Variants of a minibinder against a Zoogloea hemerythrin-like protein

The target was a hemerythrin-like domain-containing protein from Zoogloea.

Target sequence: MICSNALSSPNGLLLQATIRRLEDLGLQTLRATSTGDAEAAITLFAQFTDCMYRSFALEERWLNTWFSPDRDAHVREHTHLIELTVEHYMSVMTDDRLTCASIRRALEGAILPHIVTRDRALLQHHHTVAP

Starting binder sequence: MSFKERLSKLVEYIVEKVKEIVDVSEEKLEELKEKLKEAAEELYEEWKKSGGDIDANKVGKKFFKVMKAVIGKKALLKVLDKAGVFSFEDILEN

Computed backbone of the complex, before any changes:
């Protein structure tokens, strides 16, 4: 239902694809942590983090054009999530203990909840305000 | 491109990003460059001994530990925050 209307503009298509890729990478990363495959989990978490930076930048450009009263709060959420993700990534890369647990905590505790609630909601709004 | 050349390009990339993002002395930057080169030589010797098979995450961890030791945790966090994380798998496979 939501997907058909989110495809009304080039930026809407790109945002939808980016959010979907983030969710897919997040799920793949969580599966790797569940099987205890630390090497795969690190690789996927790095890919997820890189995609997250690009997705958040795109979302913030959209929020600026949309004039949402929620814009500043959403941008602050992105800033906090980036700081959290970077700290977990550095810990994983410089401390060999609890790699899967650290990655899982970052994704399940903060990052994925933000994406599936706050970022998905942008697809609805982008669709309703597209020229 | 050979594995040795890819490691050398990775060292250059890291040094450039540190120089661009963090206000470190030229002395500290040269120390970083030299220690990353030493780490790269160790990784290359290990790669040869393994028959051309090395864990990309092991490469990344070795470089990150050097960076943290030379420029410190705060500076390393700033580099990661501004430049993004490095995809060692992609860099080493290309």

All structures were computed, and each change in binding reflects how a structure prediction model rated that variant's interface, with nothing measured.

The first variant made the change D81L in the binder's fourth helix, and predicted binding was much weaker. The aspartate had only grazed target Y53, I82 and V86. With leucine there, the binder could not be placed reliably on the target, a result those faint contacts did not explain. The starting design remained the best design so far.

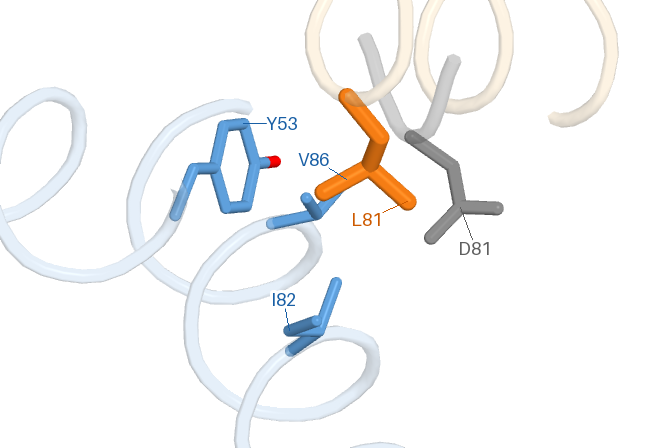
D81L laid onto the earlier design's pose, with the old side chain gray, the new one orange and target Y53, I82 and V86 blue. The close-ups each come from a single predicted structure, whose polar contacts are dashed; some don't hold up in repeat predictions, and the text doesn't count them.

Combining N57H in the third helix with L80V in the fourth ranked far lower. Binder N57 had hydrogen-bonded to target T43 and the backbone of E39 while resting against I42. Binder L80 had touched target V86 and made a backbone hydrogen bond to Y53. No dependable binding arrangement emerged, and the loss could not be assigned to either change alone.

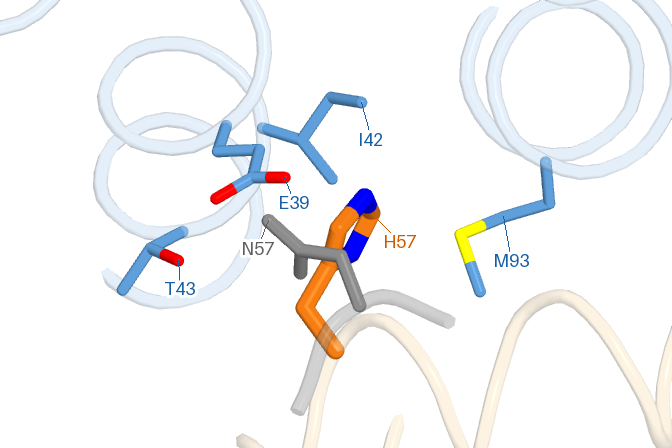
N57H with target E39, I42, T43 and M93.

With D55S, in the binder loop before the third helix, predicted affinity increased. The aspartate had sat against target E39, putting two negative charges close together. Serine formed a hydrogen bond to that glutamate, and nearby binder N57 gained a hydrogen bond and packing with it too. A small, neutral donor probably relieved the repulsion and let this region settle against the target. This variant became the best design so far.

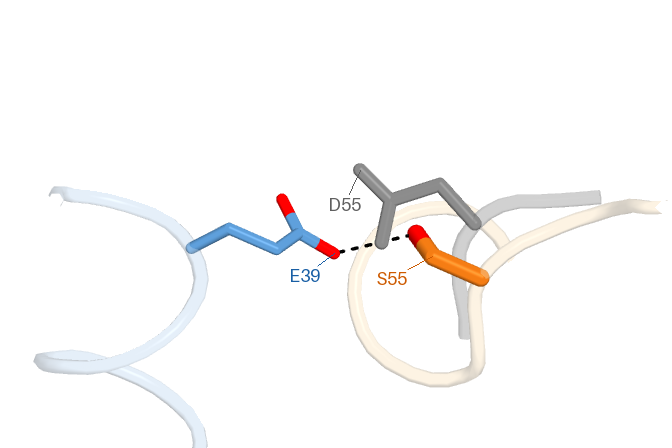
D55S with target E39.

On that background, N57Q weakened predicted binding. Glutamine kept the bond to the backbone of target E39 and still lay against E39 and I42, but it lost the asparagine's other hydrogen bonds, to E39 and T43. Both side chains end in an amide, so the extra carbon likely carried that group past its partners. The binder kept N57.

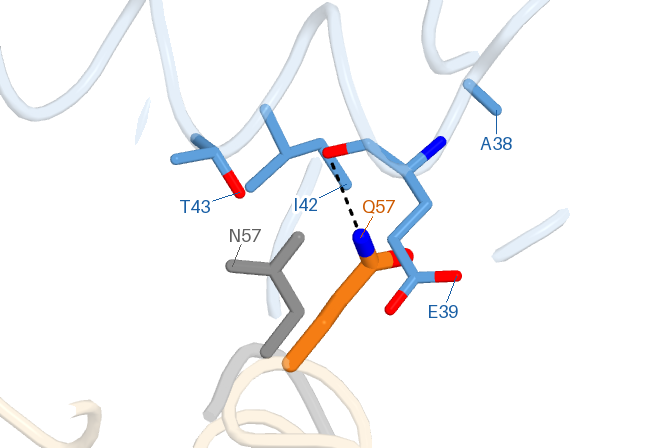
N57Q with target A38, E39, I42 and T43.

D81L was then tried in the design carrying S55, and it ranked higher. Where the aspartate had only skimmed target Y53 and I82, leucine packed against I82, E83 and V86. A nonpolar side chain plausibly suited the isoleucine and valine there, and it also removed a negative charge near target E83. The same change had ranked far lower with D55 present, so its value appeared to depend on the binder's loop. The best design so far now held D55S and D81L.

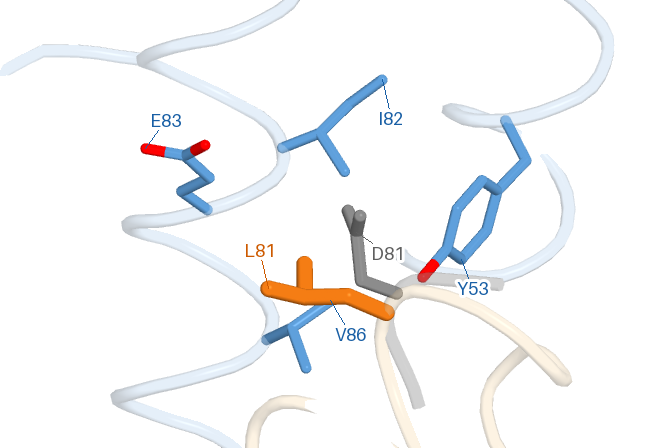
D81L with target Y53, I82, E83 and V86.

Predicted affinity decreased sharply when S55D was paired with L80Y, and both were dropped. Binder S55 had hydrogen-bonded to target E39, while binder L80 had lain against target V86 and M90, with a backbone bond to Y53. The variant had no trustworthy placement. Renewed repulsion from E39 and crowding by the larger tyrosine were both possible causes, but their effects could not be separated.

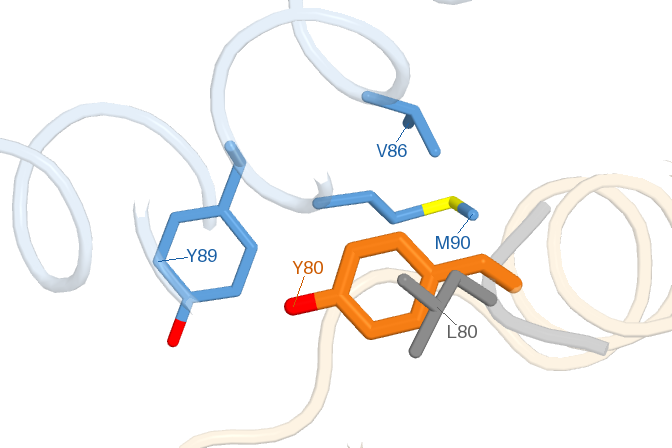
L80Y with target V86, Y89 and M90.

The change K65E, in the third helix, made predicted binding much weaker. The lysine had formed a salt bridge with target D96 and leaned on T94, and the modelled complex became uncertain without it. Reversing the charge probably replaced an attraction to D96 with a repulsion.

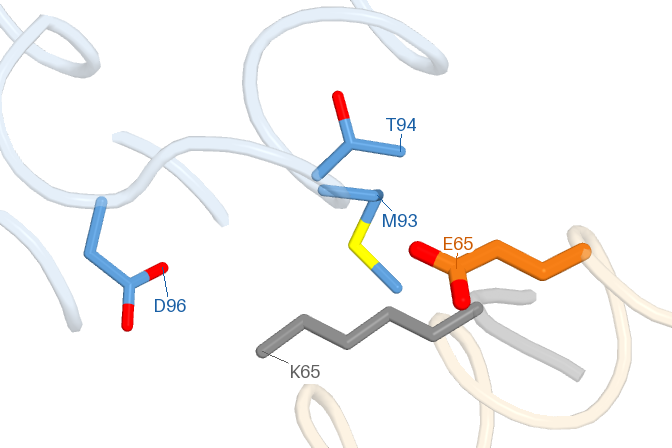
K65E with target M93, T94 and D96.

K73L, in the fourth helix, ranked far lower than the best design so far. The lysine had rested on target M90, whereas the leucine met target I82 and E83 with the binder docked differently. These contacts therefore belonged to another, less favored arrangement and added nothing to the existing interface.

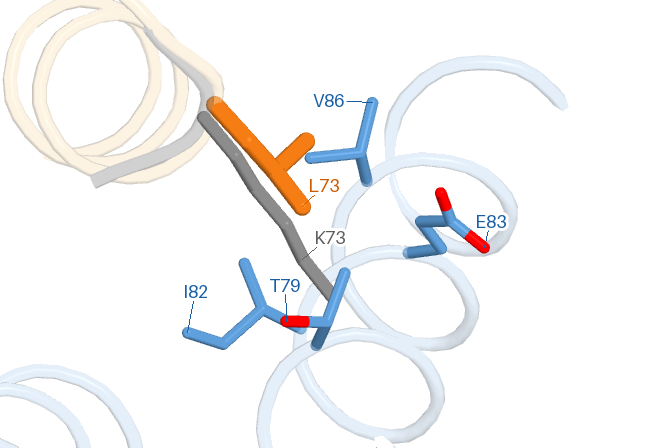
K73L with target T79, I82, E83 and V86, the old binder laid onto the new pose.

Together, F64L in the third helix and L76I in the fourth greatly decreased predicted affinity. Binder F64 had packed against target Y89 and M93, and binder L76 against target M90. Although both replacements were hydrophobic, the binder's position could no longer be predicted with confidence. Side-chain shape may have mattered, since one change removed a ring and the other moved a branch closer to the backbone, but either could have been responsible.

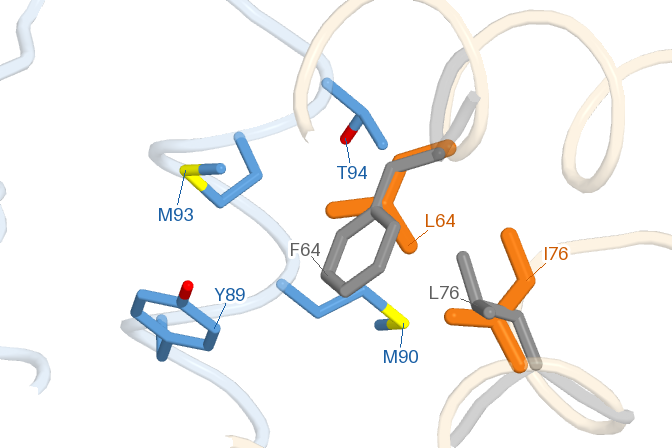
F64L and L76I laid onto the earlier design's pose, with target Y89, M90, M93 and T94.

A variant with F64N and, in the fifth helix, V85M left predicted binding about the same. Asparagine kept the contact with target M93 but lost Y89, while methionine touched target T49 and Y89 as valine had. The backbone hydrogen bond from binder L80 to target Y53 also disappeared. The longer methionine may have made up for the missing ring near Y89, though neither change was tested alone. Neither was carried forward.

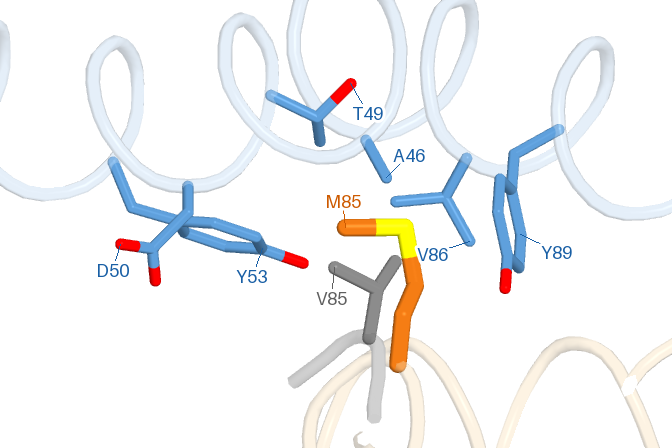
V85M with target A46, T49, D50, Y53, V86 and Y89.

With K65Y, predicted binding was far weaker. The change removed the lysine that had touched target T94 and paired with D96, and no reliable complex was obtained. Because neutral tyrosine and acidic glutamate both fared badly here, loss of the positive charge was the simplest shared explanation.

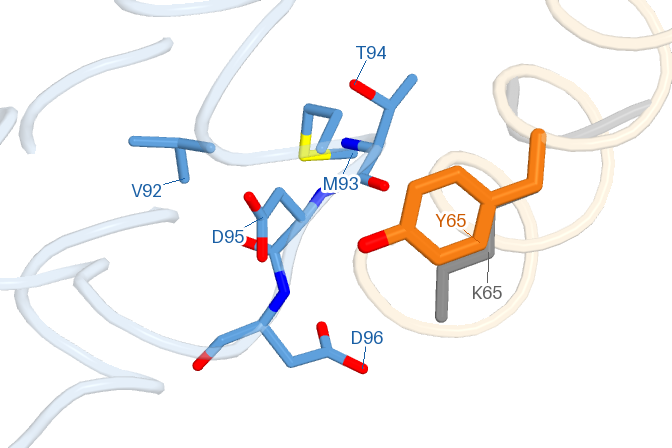
K65Y laid onto the earlier design's pose, with target V92, M93, T94, D95 and D96.

The pair N57Y and K61M, both in the third helix, ranked much lower. Binder N57 had supplied hydrogen bonds to target E39 and T43, and binder K61 had lain along target M93 while forming a salt bridge with D96. The variant's docking was left unresolved. Tyrosine was probably a poor fit for the compact polar site, and methionine could not form the salt bridge, but the share of each in the loss was unknown.

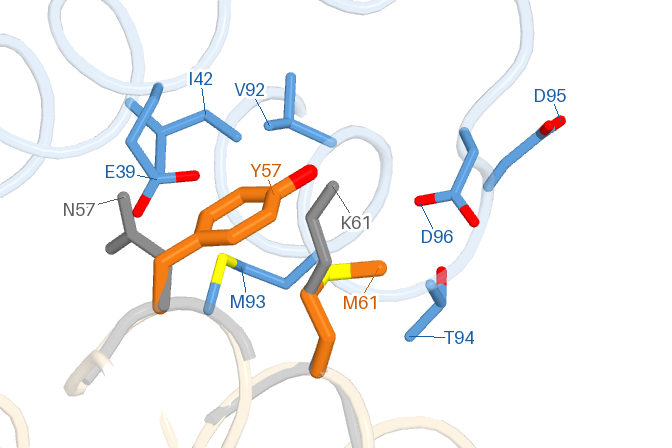
N57Y and K61M laid onto the earlier design's pose, with target E39, I42 and V92 through D96.

When N57S was combined with L77N in the fourth helix, predicted affinity decreased. Serine still hydrogen-bonded to target E39 and touched I42, but the bond to T43 was gone. Binder L77 had covered target V86, E87 and M90, of which asparagine reached only M90. A new salt bridge between binder K73 and target E87 was apparently not enough to compensate. Either the lost hydrogen bonding or the thinner packing could have accounted for the result.

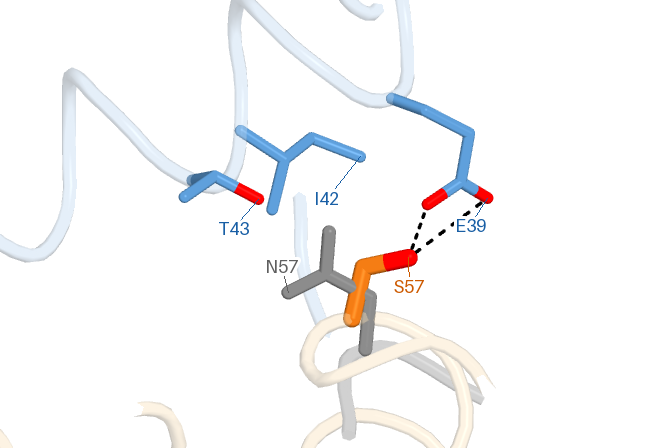
N57S with target E39, I42 and T43.

G60L in the third helix and F86H in the fifth together gave stronger predicted binding. The glycine had scarcely reached target M93, and leucine supplied a side chain to pack against it. The phenylalanine had only brushed target Y89, whereas histidine lay against target D50 and hydrogen-bonded to it. Elsewhere, binder V85 gained contact with target V86, and binder L80 lost its backbone bond to target Y53. Each change seemed to suit its partner, nonpolar against methionine and polar against aspartate, so neither could be given sole credit. Both joined D55S and D81L in the best design so far.

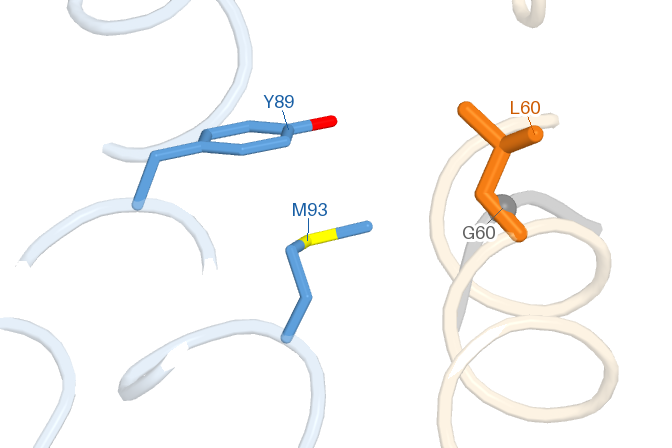
G60L with target Y89 and M93.

Repeated on this new background, K73L again ranked far lower. The lysine's contact with target M90 gave way to leucine contacts with target I82, E83 and V86, and the binder once more sat differently. The recurrence suggested that a leucine here drew the binder toward a competing nonpolar patch.

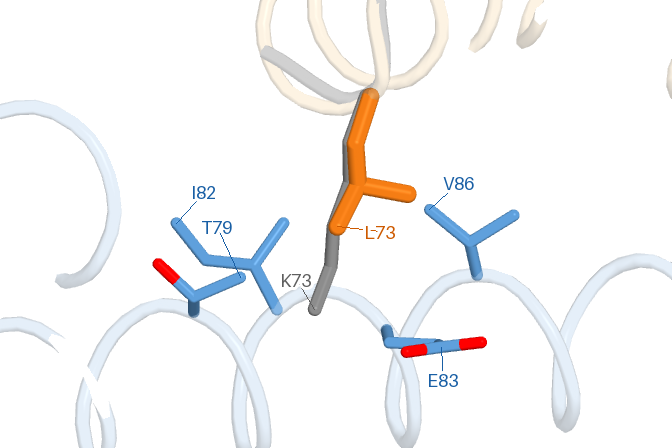
K73L with target T79, I82, E83 and V86, the old binder laid onto the new pose.

With K73R, predicted affinity was essentially unchanged. Arginine kept the contact with target M90 and added packing and a salt bridge with E87, while binder L60 lost its contact with target M93. A long, positive side chain thus appeared to be tolerated, although the extra salt bridge brought no net gain. The lysine was retained.

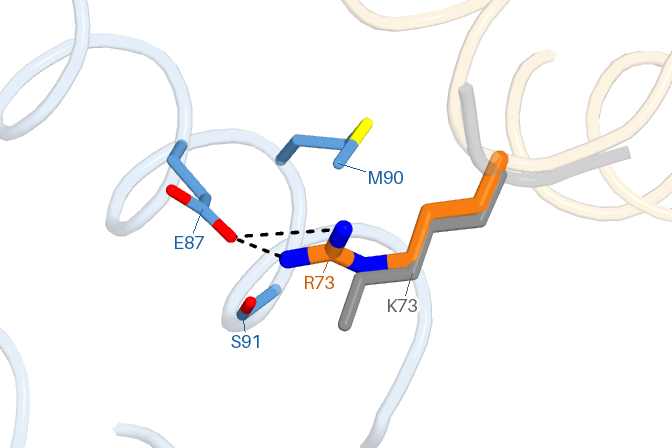
K73R with target E87, M90 and S91.

The single change F64I weakened predicted binding. Isoleucine still touched target Y89 and M93, as phenylalanine had, but neighboring binder L60 no longer packed against M93. The smaller, branched side chain may have fitted this patch less well and disturbed the packing beside it, and it was not kept.

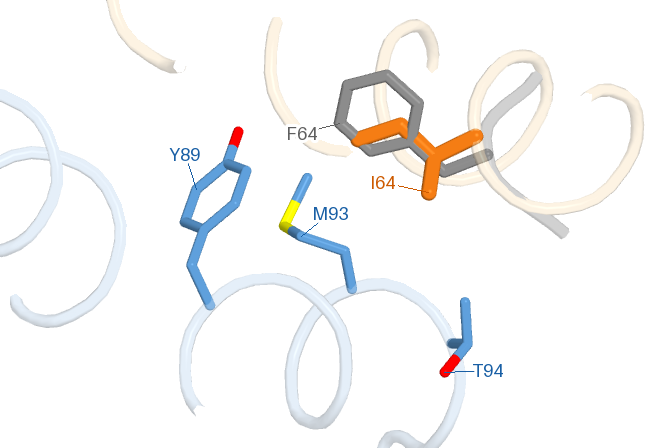
F64I with target Y89, M93 and T94.

K61L ranked far lower than the best design so far. The lysine had lain along target M93 and formed a salt bridge with D96, and with leucine in its place the binder could not be docked with any certainty. A nonpolar side chain might suit M93 but could not pair with the aspartate, so the lost charge was the likely cause. That reading also fitted the earlier variant containing K61M.

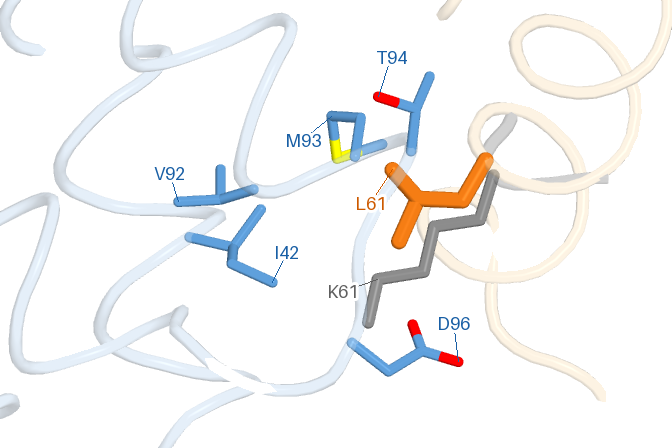
K61L laid onto the earlier design's pose, with target I42, V92, M93, T94 and D96.

F64K brought a large decrease in predicted affinity. With lysine replacing the ring that had rested on target Y89 and M93, the binder found no convincing position. Burying a charge against those largely nonpolar side chains was probably costly, which would fit the milder outcomes with isoleucine and, alongside V85M, uncharged asparagine.

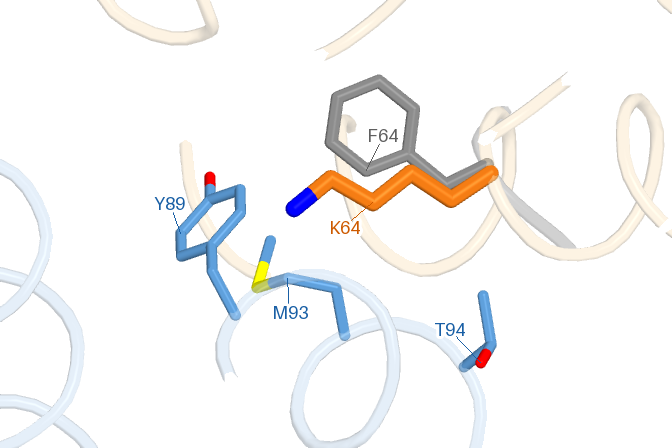
F64K laid onto the earlier design's pose, with target Y89, M93 and T94.

The best design overall carried D55S, G60L, D81L and F86H. It ranked far higher than the starting design, and its interface was predicted with confidence.

Final sequence: MSFKERLSKLVEYIVEKVKEIVDVSEEKLEELKEKLKEAAEELYEEWKKSGGDISANKVLKKFFKVMKAVIGKKALLKVLLKAGVHSFEDILEN

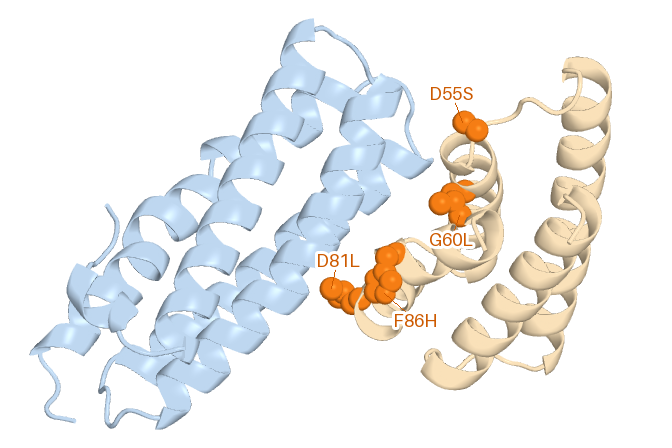
The whole final complex, with the target pale blue, the binder pale orange and the side chains that differ from the start as orange spheres.

Taken together, the predictions favored a binder that covered the target's nonpolar stretch from I82 to M93 with hydrophobic side chains. Binder L60 and F64 met target M93, with F64 also on Y89. Binder L76, L77 and L80 gathered around target M90, binder L81 covered target I82, E83 and V86, and binder V85 reached target T49, V86 and Y89. Phenylalanine was the best-supported choice at binder position 64, although asparagine combined with M85 ranked about equally. Leucine at position 81 was favored only once serine occupied position 55.

Around that core, the predictions favored closely matched polar partners. These were a small, neutral hydrogen-bond donor at binder position 55 for target E39, asparagine at 57 for target E39 and T43, and lysines at both 61 and 65 for target D96. Histidine at binder position 86 offered a hydrogen bond to target D50, though it was assessed only together with L60, and position 73 accepted either lysine or arginine. The changes to avoid, by these predictions, were an acidic residue facing target E39 or D96, removal of either lysine near D96, a longer side chain at binder position 57, lysine at 64 and leucine at 73.